User: The target is the sulfurtransferase-like selenium metabolism protein YedF, from Bacteroidota: MQRNTLIQITKNGMGTGSEELGLQLITNYFKLLDADGRTPKIIVFYNAGVKLICENSPALEALQNLSKKGVQLLACKTCLDYFSLADKIKVGTVGSMPDIITLQADADKVINL

The starting design is an 88-residue minibinder: SESERRNEQARKHVEFQYQLMAERGNREQRREIRRLYREVRREAERLERRGEGNEREVKRAYKRFLRRLYRVVSPRDKPVVDGAIEDV

What is the site like?

Model: On the target, it spans strand residues including Gln72, Leu74 and Thr93 to Gly95, and a helical face from Pro98 to Asp106, along with Lys41 and Lys77. The starting design has no reliable placement on it. All structures and outcomes here are computed predictions, untested by experiment. Each mutant is compared with the baseline, the best design so far.

User: What happens with methionine in place of the binder's Gln17 and glutamate in place of Asp82?

Model: The mutant comes out about level in the prediction, so neither substitution is kept. Met17, on helix 1, only grazes target Asp99, and Glu82, on helix 4, makes no lasting contact.

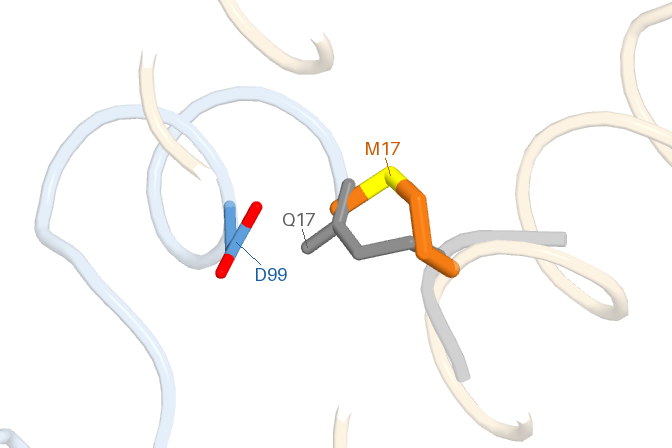
Methionine in place of Gln17 is shown with target Asp99, with the old side chain gray, the new one orange and the target blue. Each close-up shows one of several predicted models, with close polar atoms joined by dashes; some don't hold up in repeat predictions, and the text doesn't count them.

User: And tyrosine in place of Phe16?

Model: The prediction is essentially unchanged, and Phe16 stays. The tyrosine, on helix 1, rests against target Gln72, Leu74 and Thr93, but its added hydroxyl brings no evident benefit.

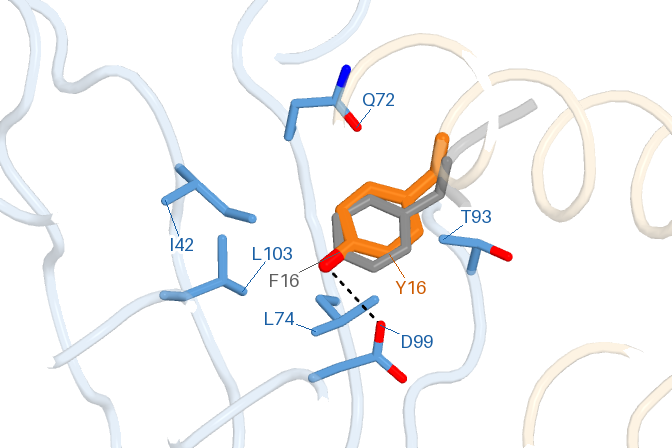
Tyrosine in place of Phe16 is shown with target Gln72, Leu74, Thr93 and Leu103.

User: What about arginine in place of Gln9 with isoleucine in place of Val80?

Model: This pair comes out behind in the prediction and is dropped. The substitutions lie on helices 1 and 4, but neither design settles reliably on the target, so contacts cannot explain the loss.

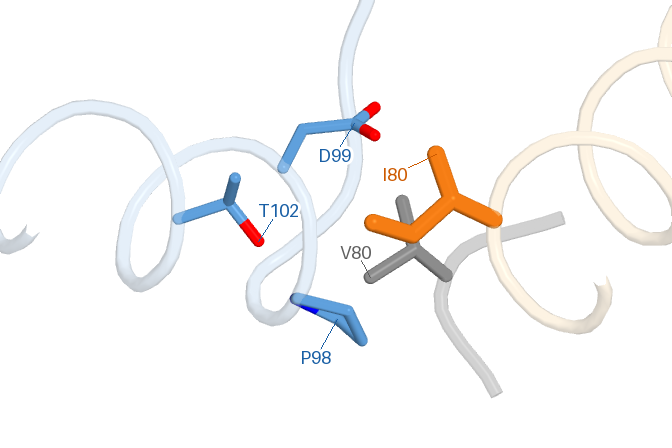
Isoleucine in place of Val80 is shown with target Pro98, Asp99 and Thr102.

User: How does methionine in place of the binder's Asp87 fare?

Model: It comes out ahead in the prediction and becomes the baseline. The binder now has a defined placement, with Met87, on helix 4, lying against target Lys77, Val94 and Gly95. A flexible nonpolar side chain probably suits the valine and the lysine's hydrocarbon stem better than a short, charged one.

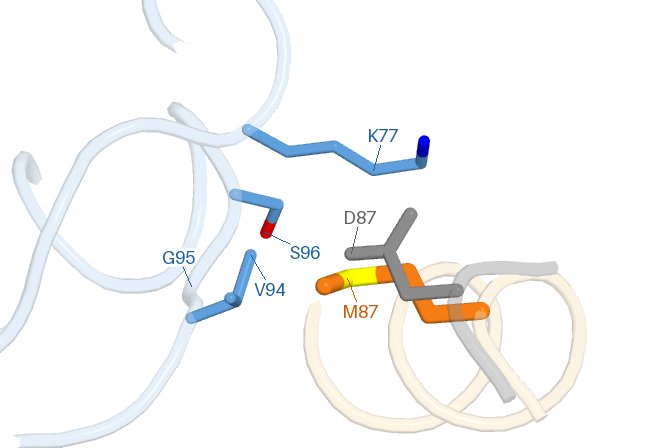
Methionine in place of Asp87 is shown with target Lys77, Val94, Gly95 and Ser96.

User: And serine in place of Met87?

Model: Serine falls behind in the prediction, so methionine stays. It merely brushes target Lys77 and loses the packing against Val94 and Gly95, apparently being too small to cover this patch.

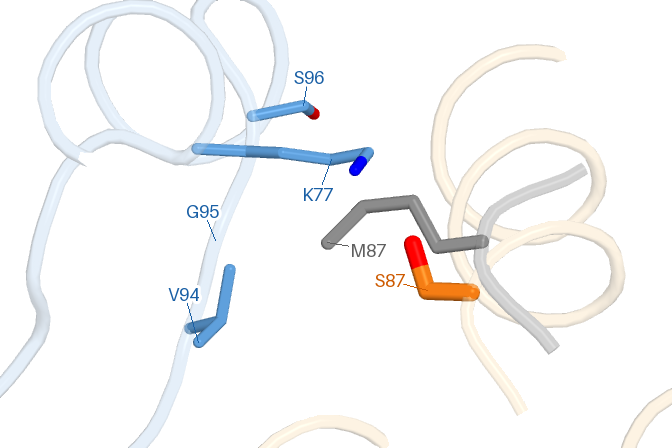
Serine in place of Met87 is shown with target Lys77, Val94, Gly95 and Ser96.

User: What about arginine in place of Lys12 with tryptophan in place of Pro79?

Model: The mutant roughly ties with the baseline and is not kept. On helix 1, Lys12 skims target Gly92 and Thr93, whereas Arg12 hydrogen-bonds to the Gly92 backbone. On helix 4, Pro79 has no stable contact, whereas Trp79 meets target Pro98 and Ile101. Binder His13 also gains a backbone hydrogen bond to target Thr93. Why these additions bring no advantage is unclear.

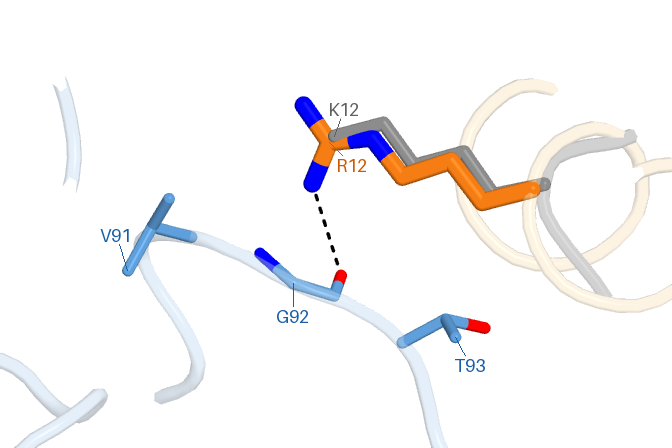
Arginine in place of Lys12 is shown with target Val91, Gly92 and Thr93.

User: How about alanine in place of Gln19 and methionine in place of Glu23?

Model: They come out behind in the prediction and are discarded. On helix 1, Gln19 hydrogen-bonds to target Gln72, and Glu23 forms a salt bridge with target Lys41. The nonpolar replacements can do neither, and the binder's placement becomes uncertain. Either loss, or both, could be responsible.

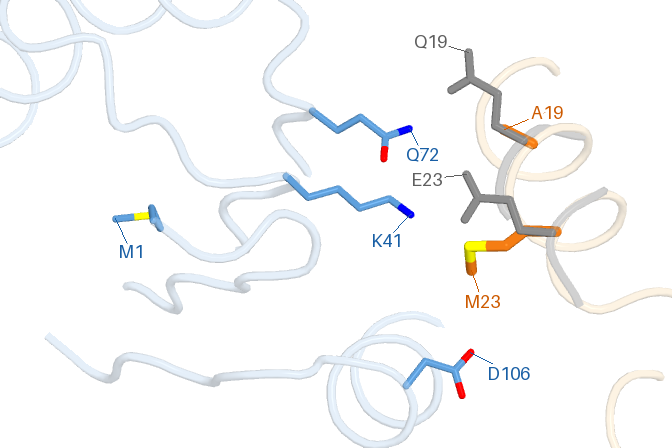
Alanine in place of Gln19 and methionine in place of Glu23 are shown with target Lys41, Gln72 and Asp106.

User: What does glutamate in place of Arg24 do?

Model: It puts the mutant far behind in the prediction, so Arg24 stays. This helix 1 arginine lies against target Thr102 and forms a salt bridge with target Asp106. With glutamate, no dependable placement remains, probably because attraction to the aspartate turns into repulsion.

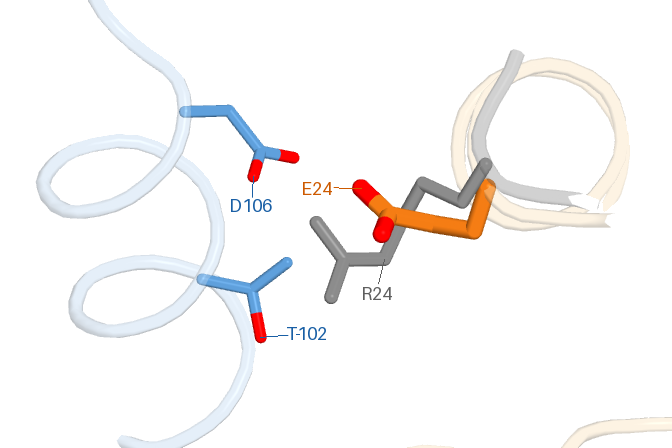
Glutamate in place of Arg24 is shown with target Thr102 and Asp106.

User: And tryptophan in place of Pro79 by itself?

Model: It comes out about even, leaving the baseline as it is. Unlike the proline, the tryptophan reaches target Pro98, but that contact yields no predicted gain.

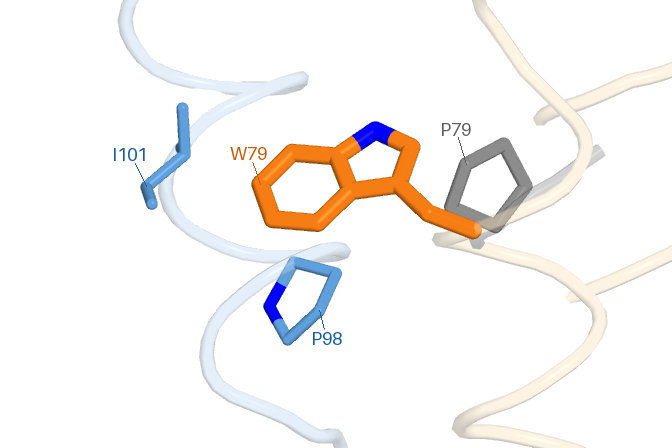
Tryptophan in place of Pro79 is shown with target Pro98 and Ile101.

User: What about threonine in place of Leu20?

Model: The prediction puts it behind, and leucine is retained. Leu20, on helix 1, lightly touches target Asp99, Thr102 and Leu103, while Thr20 holds no consistent contact. Those light touches may matter, or the beta-branched threonine may make the helix less stable.

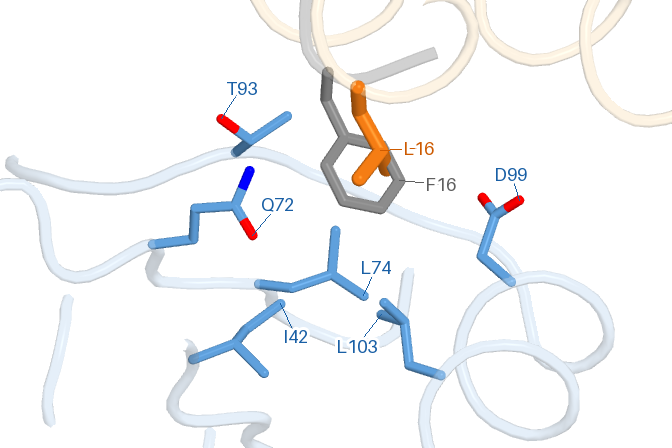
Phe16 is the subject of a separate substitution.



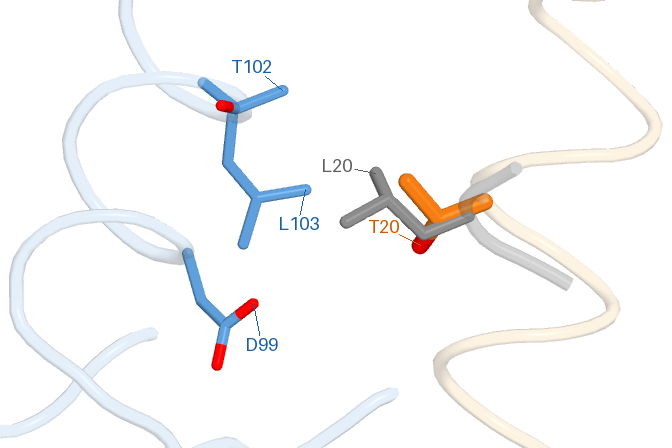
Threonine in place of Leu20 is shown with target Asp99, Thr102 and Leu103.

User: Against that same baseline, what about leucine in place of Phe16 with asparagine in place of Val80?

Model: That mutant, which precedes the Leu20 substitution in the series, comes out behind in the prediction and is dropped. Phe16 nestles among target Leu74, Thr93, Asp99 and Leu103, and Val80 sits against target Pro98. The mutant has no settled placement. Less nonpolar packing is a plausible cause, though the two effects cannot be separated.

User: How does arginine in place of Lys12 fare with alanine in place of Gly83?

Model: The pair comes out ahead in the prediction, and both join the baseline. Arg12, like the lysine, only skims target Gly92 and Thr93. Ala83, on helix 4, brushes target Ser96 and Pro98, where glycine has no regular contact, and may also steady the helix. Binder His13 gains a backbone hydrogen bond to target Thr93, although binder Glu2 nears the like-charged target Asp87. Neither substitution can take sole credit.

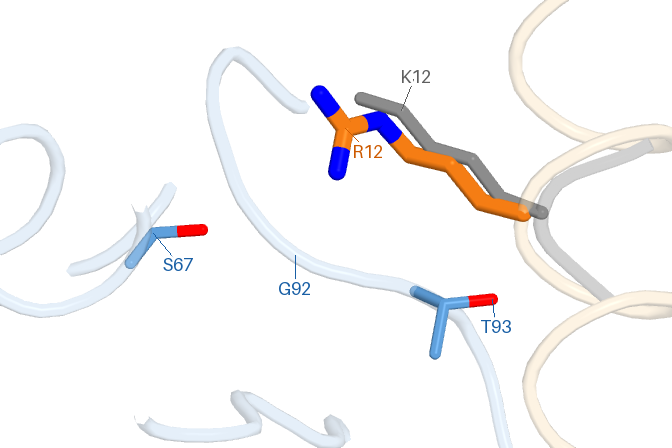
Arginine in place of Lys12 is shown with target Ser67, Gly92 and Thr93.

User: And phenylalanine in place of Met87?

Model: The two come out about level, so Met87 remains. The ring covers target Lys77, Val94 and Gly95, though not Ser96, which methionine reaches. Binder Gln9 gains packing against target Val94 and hydrogen bonds to the Gly92 and Val94 backbones, while binder His13 and Phe16 lose their hydrogen bond and packing, respectively, with target Thr93. These shifts may cancel.

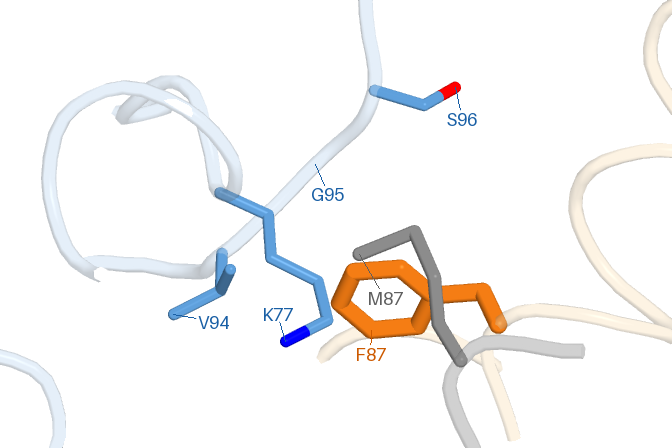
Phenylalanine in place of Met87 is shown with target Lys77, Val94, Gly95 and Ser96.

User: What does tryptophan in place of Pro79 do on this baseline?

Model: Here it comes out ahead in the prediction and is kept. Its broad ring lies against target Pro98 and Ile101, where proline makes no lasting contact, and binder Ala83 now packs against Pro98 too. This mutant differs from the earlier Arg12 and Trp79 mutant only by Ala83, which suggests that the tryptophan's benefit depends on that alanine, one helical turn away.

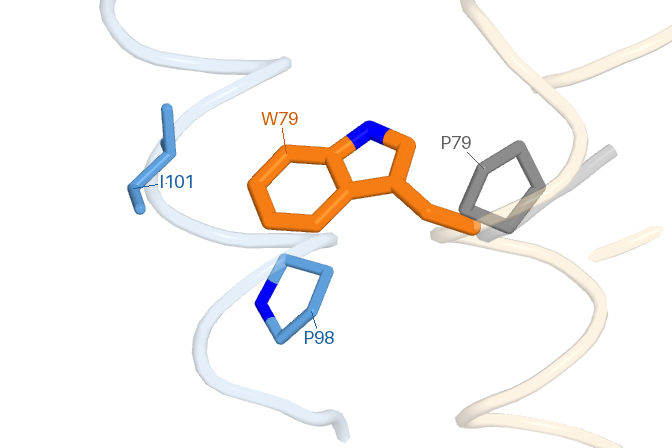
Tryptophan in place of Pro79 is shown with target Pro98 and Ile101.

User: How about alanine in place of Gly25?

Model: The prediction hardly moves, and glycine stays. Neither residue engages the target consistently from this loop, so the added methyl probably has little to act on.

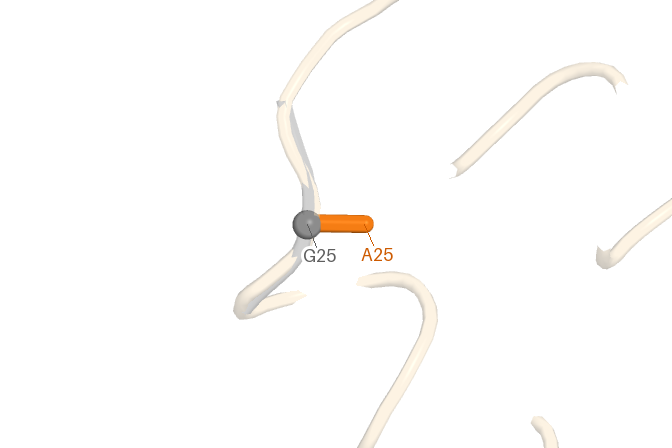
Alanine in place of Gly25 is shown, with no target residue near enough to draw.

User: And arginine in place of Trp79 with aspartate in place of Met87?

Model: This mutant comes out far behind in the prediction and is discarded. Arg79 only grazes target Pro98 and loses Ile101. Binder Asp87 still meets target Lys77 but gives up Val94, Gly95 and Ser96, and binder Ala83 no longer packs against target Pro98. Charged side chains seem to replace this packing poorly, though each one's share is unknown.

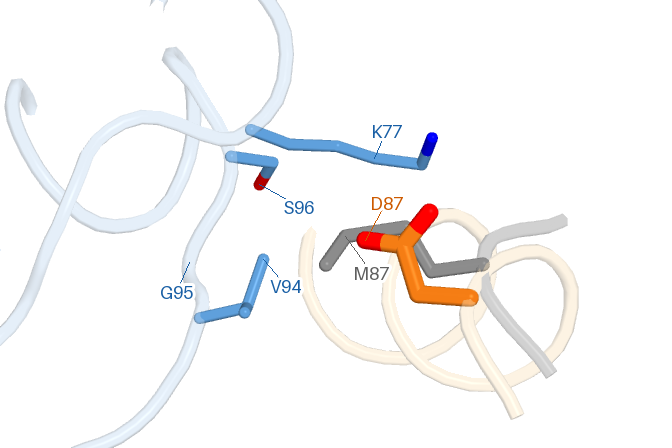
Aspartate in place of Met87 is shown with target Lys77, Val94, Gly95 and Ser96.

User: Which design is best overall?

Model: The one carrying Arg12, Trp79, Ala83 and Met87, which comes out far ahead of the start in the prediction and has a confidently modelled interface: SESERRNEQARRHVEFQYQLMAERGNREQRREIRRLYREVRREAERLERRGEGNEREVKRAYKRFLRRLYRVVSPRDKWVVDAAIEMV

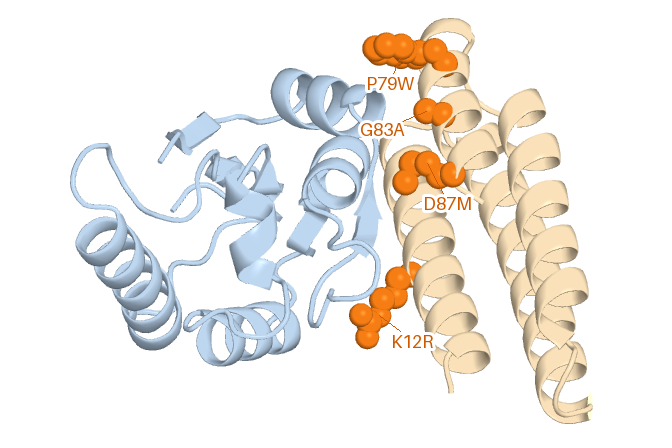
The whole complex is shown with the target pale blue, the binder pale orange and the side chains that differ from the start as orange spheres.

User: What does this target want from a binder?

Model: The predictions favor nonpolar packing from helix 4. Position 87 suits methionine or phenylalanine against target Lys77, Val94 and Gly95. Around target Pro98, they favor tryptophan at 79 together with alanine at 83, with Val80 alongside.

On helix 1, they favor an aromatic ring at 16 near target Leu74, leucine over threonine at 20, and arginine at 24 facing target Asp106. Gln19 and Glu23, which pair with target Gln72 and Lys41, are supported only jointly. Binder Arg12 and His13 add hydrogen bonds along target Gly92 to Val94, as does Gln17 with target Asp99, though none is shown to be essential.

The predictions argue most clearly against a negative charge at 24 and short polar side chains at 87. On the less direct evidence of paired substitutions, they also discourage removing the polar groups at 19 and 23 or reducing the nonpolar surface at 16, 79 and 80.